The surface covered by this antibody Fv, on an anti-sigma factor antagonist from Bacillales, takes in a partly hydrophobic helical face, the loops beside it and a stretch near the C-terminus. All structures and binding effects here are computed estimates that no experiment has checked.

Target sequence: MADINQIDDIVVVTLAGELDNLQANRIRSTISSSIFTGKVRGIIWDLSRLGFMDSAGIGLILGRMRDLAPYNGETFIINPSPTMEKIFNFSGLGSNIRHGSVESVIGEIGGVLYEK

Starting Fv: VH: QVQLVQSGAEVKKPGSSVKVSCKASGYIYTPKNSNWVRQAPGQGLEWMGWIDTNFGFEYYNPKFKGRVTITADKSTSTAYMELSSLRSEDTAVYYCARGLAISGMAYWGQGTTVTVSS VL: DIVMTQSPDSLAVSLGERATINCRSSQSLPKDKRSYFLEWYQQKPGQPPKLLIYKLSINFSGVPDRFSGSGSGTDFTLTISSLQAEDVAVYYCFHNGYPPRTFGGGTKVEIK

Here is the predicted structure of the unmutated complex.
Amino acid sequence: MADINQIDDIVVVTLAGELDNLQANRIRSTISSSIFTGKVRGIIWDLSRLGFMDSAGIGLILGRMRDLAPYNGETFIINPSPTMEKIFNFSGLGSNIRHGSVESVIGEIGGVLYEK
Amino acid sequence: QVQLVQSGAEVKKPGSSVKVSCKASGYIYTPKNSNWVRQAPGQGLEWMGWIDTNFGFEYYNPKFKGRVTITADKSTSTAYMELSSLRSEDTAVYYCARGLAISGMAYWGQGTTVTVSS
Amino acid sequence: DIVMTQSPDSLAVSLGERATINCRSSQSLPKDKRSYFLEWYQQKPGQPPKLLIYKLSINFSGVPDRFSGSGSGTDFTLTISSLQAEDVAVYYCFHNGYPPRTFGGGTKVEIK
Repeated sequence: MADINQIDDIVVVTLAGELDNLQANRIRSTISSSIFTGKVRGIIWDLSRLGFMDSAGIGLILGRMRDLAPYNGETFIINPSPTMEKIFNFSGLGSNIRHGSVESVIGEIGGVLYEK
Repeated sequence: QVQLVQSGAEVKKPGSSVKVSCKASGYIYTPKNSNWVRQAPGQGLEWMGWIDTNFGFEYYNPKFKGRVTITADKSTSTAYMELSSLRSEDTAVYYCARGLAISGMAYWGQGTTVTVSS
Repeated sequence: DIVMTQSPDSLAVSLGERATINCRSSQSLPKDKRSYFLEWYQQKPGQPPKLLIYKLSINFSGVPDRFSGSGSGTDFTLTISSLQAEDVAVYYCFHNGYPPRTFGGGTKVEIK
């Protein structure tokens, strides 16, 4: 199960249960189309209700990060299970993990600047 | 301090390829992107492309029509730029530049002169 | 592609006087909550470029306060409030938000 919402320039993807190929393809297509408008500055993957994600699901996240990179967009993964957190750390995504609400992470996107 | 050291000057014939290296030394605050920028003699700066040094995501200026390939070796902190099918107008100084995506290109290499002559 | 147009092409300013460099984008640049992804670079003869300002108005570490960036929409400005001898250089604007990234054509600043 997947729910995709856009709040201003932030896309929030909420995942729960199992992610089958049909849903993964829909998520890929929807998010990529939004990114290519040039109006998306961040993606939040809310995994609060997801116990597990296989390599195809990790590839989904990484692929959207690749799509977003030319636009200097930010990606966060919120509330992964401890098992998933280990997998994300191994995949190089550890710095993208947050624990907390979608609202707090939205506040973080675009708010951190290199200060003088 | 971060220092970017590029490979030496190259003289190439039209139709050949050149590969320029850019090695980071010193303390490395993990830069998000490794950029390549060139400057023809007496001309302005031209952005060629970048690579994300963590994930290997790459993006190129379409002006080069697939002639440019940017790669990185995370284990040696080295980025590479290869430009194929060289023409005389590719004669330029080629710079590597690194920085966080939100902080701009904070670190620049010394430049590599590539001369394409018949 | 977003075209960045700088003006003037060259500028002669007396020591201690204000230098103003303009940069115009062909379309509105992307921004975060507070700032545009617009950068300014300084290049002296025989040297690589040097980052001055990023995210429109934030001076990079070690850049003197006499340098400031401003603007909105499609119109952006680099100001040197009191020109010093070491400020003689070519200045480039650069957008860092939409692909592809492009530089402005450059503005040469000289002492009058």

HC and LC mark the antibody's heavy and light chains, each numbered sequentially, and unmarked residues belong to the target. Each candidate is built on the best design so far and compared with it.

LC K33->G, in CDR-L1, is predicted to be neutral. The lysine only grazes I106, G107 and G110, while the glycine backbone hydrogen-bonds to Y114 in a shifted pose. The long side chain seems dispensable, and the starting design stays.

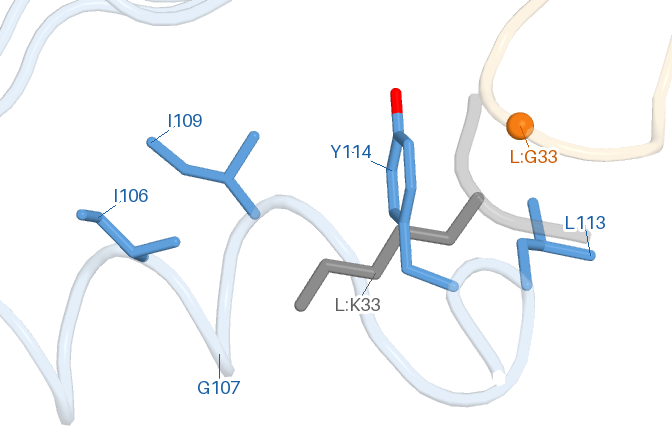
LC K33->G near target I106, G107 and Y114, with the old side chain gray, the new one orange and target residues blue. Dashes in these pictures mark polar contacts in a single prediction; the text counts only contacts that most of the models share.

LC F60->S + LC G97->E also makes no predicted difference and is not kept. LC position 60 has no stable contact either way. The glutamate in CDR-L3 forms a salt bridge with R41, as does LC D32, and LC K33 pairs with D8. However, LC D32 also comes close to the like-charged D9, which may offset those gains.

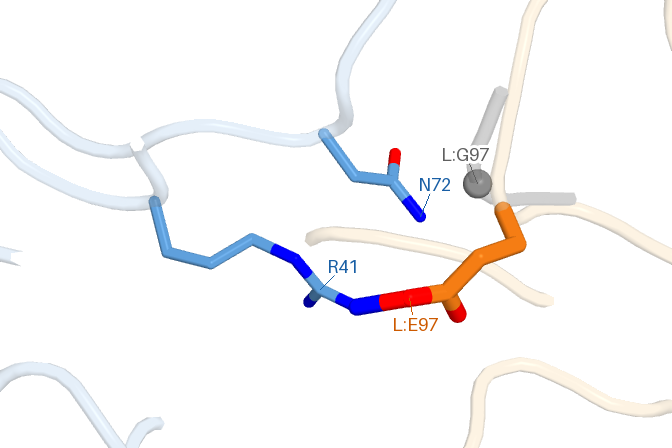
LC G97->E beside target R41 and N72.

LC K55->L, in CDR-L2, is predicted to be deleterious and is dropped. The lysine merely brushes G110, and the leucine makes no lasting contact. So small a change in contacts does not explain the loss.

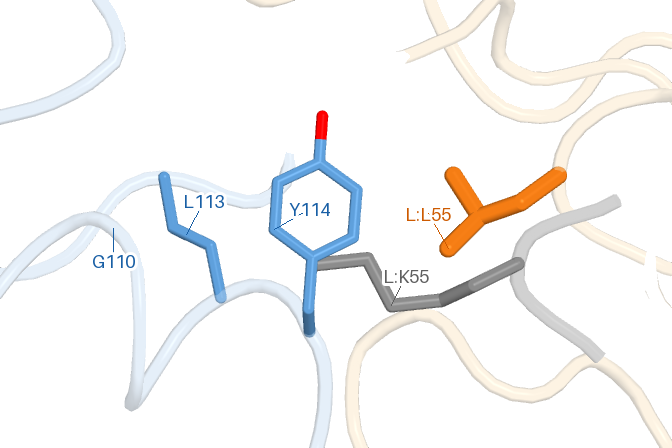
LC K55->L near target G110, L113 and Y114.

For HC F57->D, the prediction is strongly deleterious. This CDR-H2 phenylalanine lies against M65 and R66 on the target helix, and with aspartate the complex cannot be modeled reliably. A short, charged group is probably a poor substitute for a ring that covers methionine and the arginine side chain. The phenylalanine stays.

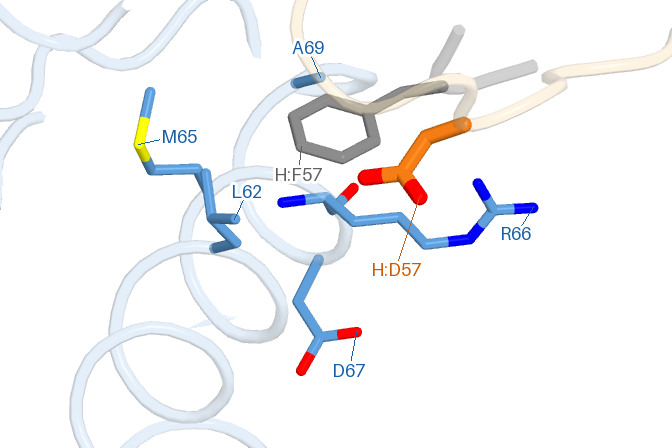
HC F57->D laid onto the earlier pose, by target M65, R66 and A69.

HC I102->R, in CDR-H3, is predicted to be beneficial. The isoleucine has no consistent contact, whereas arginine rests against E74, forms a salt bridge with it and hydrogen-bonds to the I109 backbone. Its length and polar tip plausibly reach partners that isoleucine cannot. This becomes the best design so far.

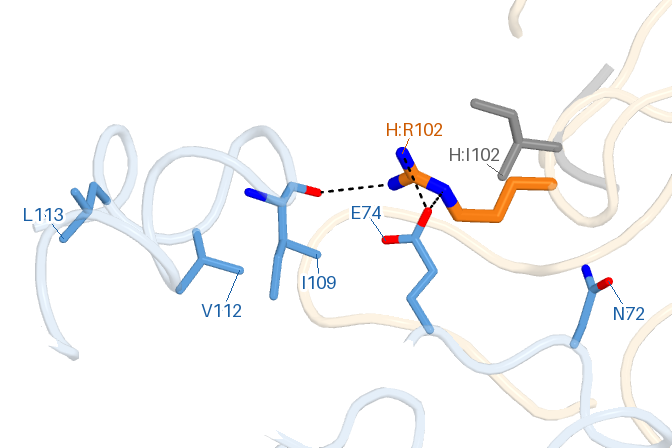
HC I102->R among target N72, E74 and I109.

LC P99->A has a deleterious predicted effect and is set aside. The CDR-L3 proline nestles against P70 and Y71. Alanine keeps P70 and adds a backbone hydrogen bond to it, but loses Y71. The ring's extra surface, and perhaps its rigidity, appear to be worth more than that bond.

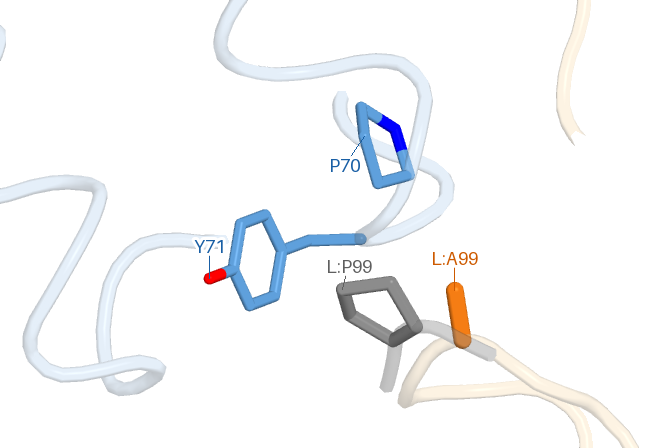
LC P99->A next to target P70 and Y71.

With LC F37->Y, the prediction is again deleterious, so phenylalanine is retained. Both rings sit against R41 from CDR-L1, and the added hydroxyl hydrogen-bonds to D9. The pose shifts, and HC R102 gains packing with I109. These added contacts do not account for the decline, though the shift may carry a cost.

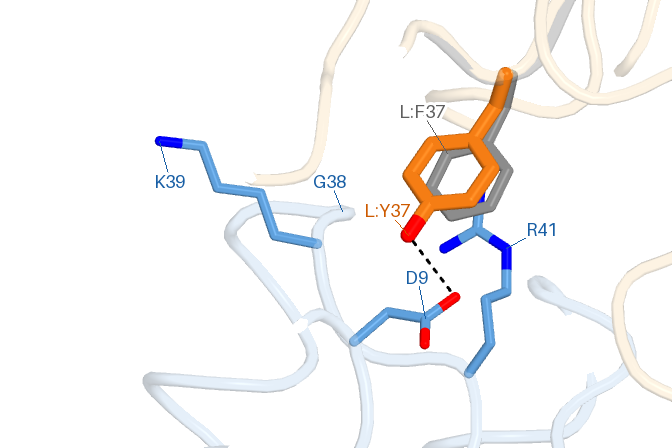
LC F37->Y near target D9 and R41, with the old binder laid onto the new pose.

HC F57->S is predicted to be strongly deleterious and is discarded. Serine loses M65 and hardly reaches R66, and the Fv adopts a different pose. Since an uncharged small residue fares badly as well, the missing ring is a likelier cause at this position than aspartate's charge alone.

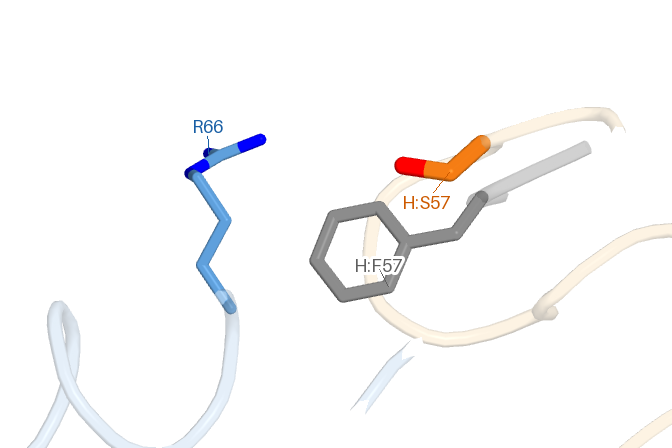
HC F57->S by target R66, with the old binder laid onto the new pose.

HC F55->P + HC Y59->L comes out as strongly deleterious in the prediction and is not kept. In CDR-H2, HC F55 covers a patch made of L62, M65, G92 and L93, while HC Y59 leans on P70. Without them, no dependable pose emerges. Two aromatic contacts are removed and proline may distort the loop, but the effects cannot be separated.

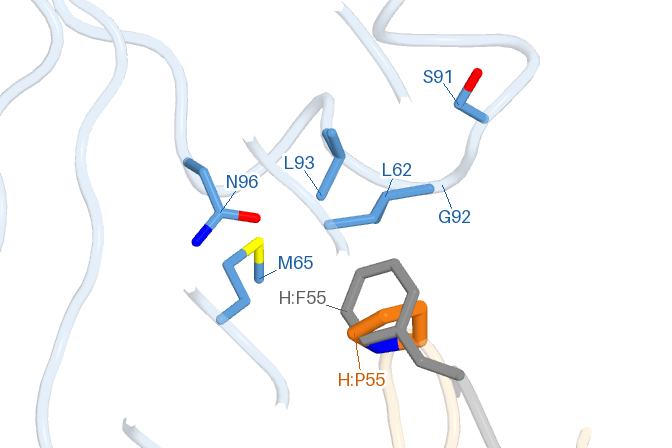
HC F55->P at target L62, M65, G92 and L93.

HC Y59->R is predicted to be strongly deleterious by itself, so the tyrosine remains. Its contact with P70 gives way to a complex with no reliable placement. Aromatic rings pack well against proline, and both candidates lacking this ring fare badly, which suggests that it helps anchor the Fv.

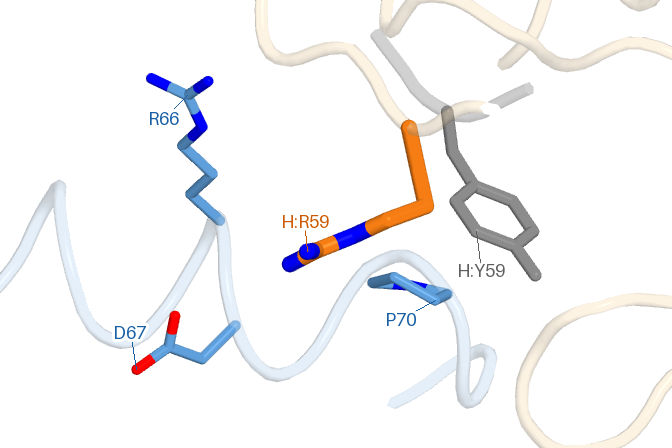
HC Y59->R near target R66, D67 and P70.

A beneficial effect is predicted for HC N33->R, in CDR-H1. Asparagine makes no persistent contact, but arginine hydrogen-bonds to the A69 backbone and to N72, probably thanks to its longer reach and multiple donors. LC R101 also bonds to N72, as it does in the starting design, while LC F37 loses its packing with R41 and LC Y98 with G38. This is now the best design so far.

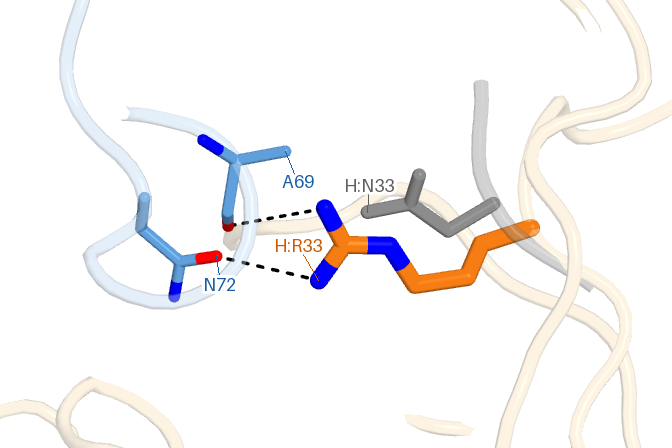
HC N33->R beside target A69 and N72.

HC A101->G, in CDR-H3, is predicted to be neutral and is not carried forward. The backbone hydrogen bond from alanine to N72 disappears, and glycine makes no regular contact. That bond seems to add little, perhaps because N72 has other partners.

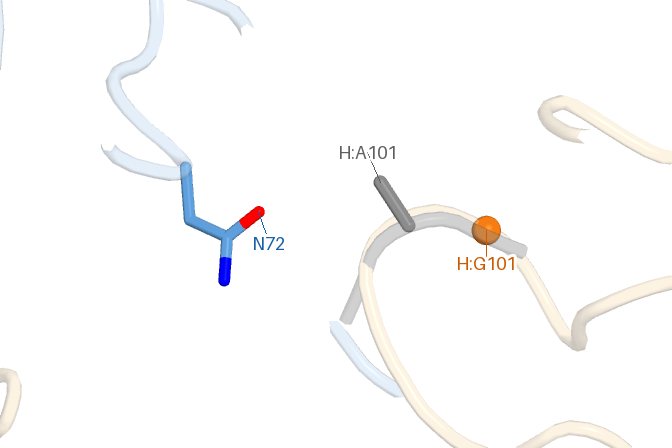
HC A101->G next to target N72.

The predicted effect of LC D32->H + LC Y98->I is neutral too, and neither is adopted. Histidine lies against R41, whereas aspartate lies against G110, and LC P30 also meets R41. Isoleucine preserves the tyrosine's contact with Y71. Both positions look tolerant, although opposing effects could be canceling.

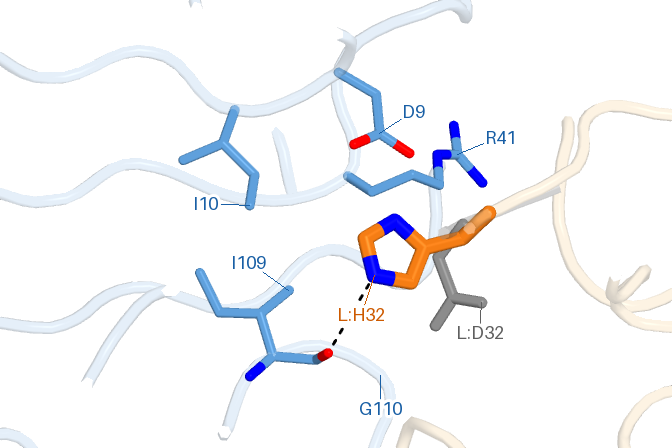
LC D32->H near target R41 and G110, with the old binder laid onto the new pose.

HC R102->Y + LC I58->S is likewise predicted to be neutral, so the best design so far stands. In that design, the arginine touches E74 and hydrogen-bonds to the N72 backbone, and the CDR-L2 isoleucine skims L113. Neither replacement holds a contact. The contacts do not explain why this costs nothing, and they caution against treating the arginine as essential despite its earlier gain.

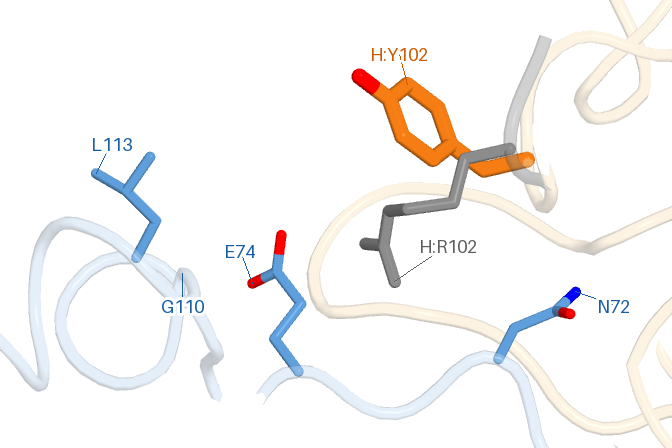
HC R102->Y near target N72 and E74.

HC N54->K + LC R101->Y is predicted to be beneficial and is kept. In CDR-H2, asparagine scarcely meets G92, but lysine packs against it and hydrogen-bonds to its backbone and to S95. In CDR-L3, tyrosine preserves the arginine's hydrogen bonds to the P70 backbone and N72 while adding packing on P70. HC W50 also gains P70 and LC R34 engages G110, while HC A101 loses its bond to N72. Either replacement, or both, could be responsible for the gain.

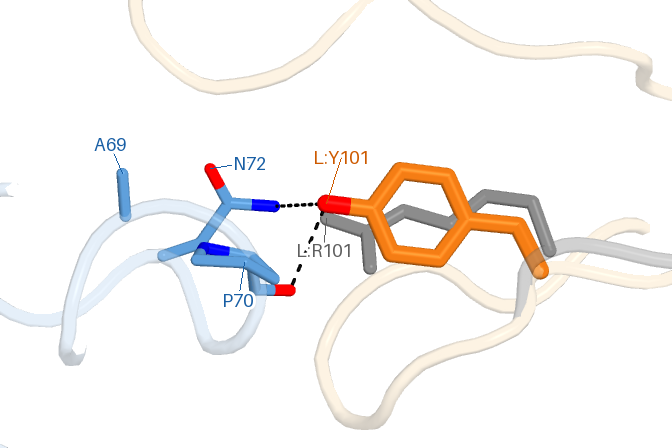
LC R101->Y among target A69, P70 and N72.

The best design overall carries HC N33->R + HC N54->K + HC I102->R + LC R101->Y. It is predicted to bind far better than the starting Fv, with a confidently modeled interface.

Final Fv: VH: QVQLVQSGAEVKKPGSSVKVSCKASGYIYTPKRSNWVRQAPGQGLEWMGWIDTKFGFEYYNPKFKGRVTITADKSTSTAYMELSSLRSEDTAVYYCARGLARSGMAYWGQGTTVTVSS VL: DIVMTQSPDSLAVSLGERATINCRSSQSLPKDKRSYFLEWYQQKPGQPPKLLIYKLSINFSGVPDRFSGSGSGTDFTLTISSLQAEDVAVYYCFHNGYPPYTFGGGTKVEIK

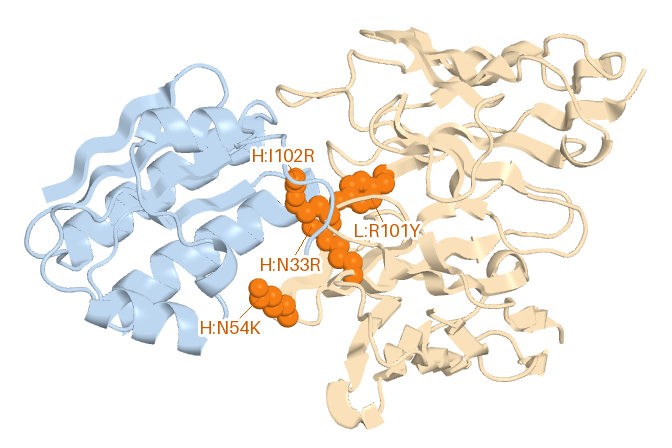
The final complex, with the target pale blue, the Fv pale orange and the side chains that differ from the start as orange spheres.

For this target, the predictions favor an aromatic core in CDR-H2: HC F57 over M65 and R66, and HC Y59 on P70. HC F55 on the L62 patch and HC W50 on A69 and P70 complete that core, though neither is tested alone. Proline at LC 99 is preferred over alanine against P70 and Y71.

Around the core, the models favor long hydrogen-bond donors: arginine at HC 33 for A69 and N72 and, less decisively, arginine at HC 102 near E74. Lysine at HC 54 by G92 and S95 and tyrosine at LC 101 on P70 are supported as a pair.

The predictions argue against small polar residues at HC 57, arginine at HC 59, leucine at LC 55 and tyrosine at LC 37. Extra salt bridges around R41 bring no net predicted gain, so a new polar contact is not enough reason to keep a replacement.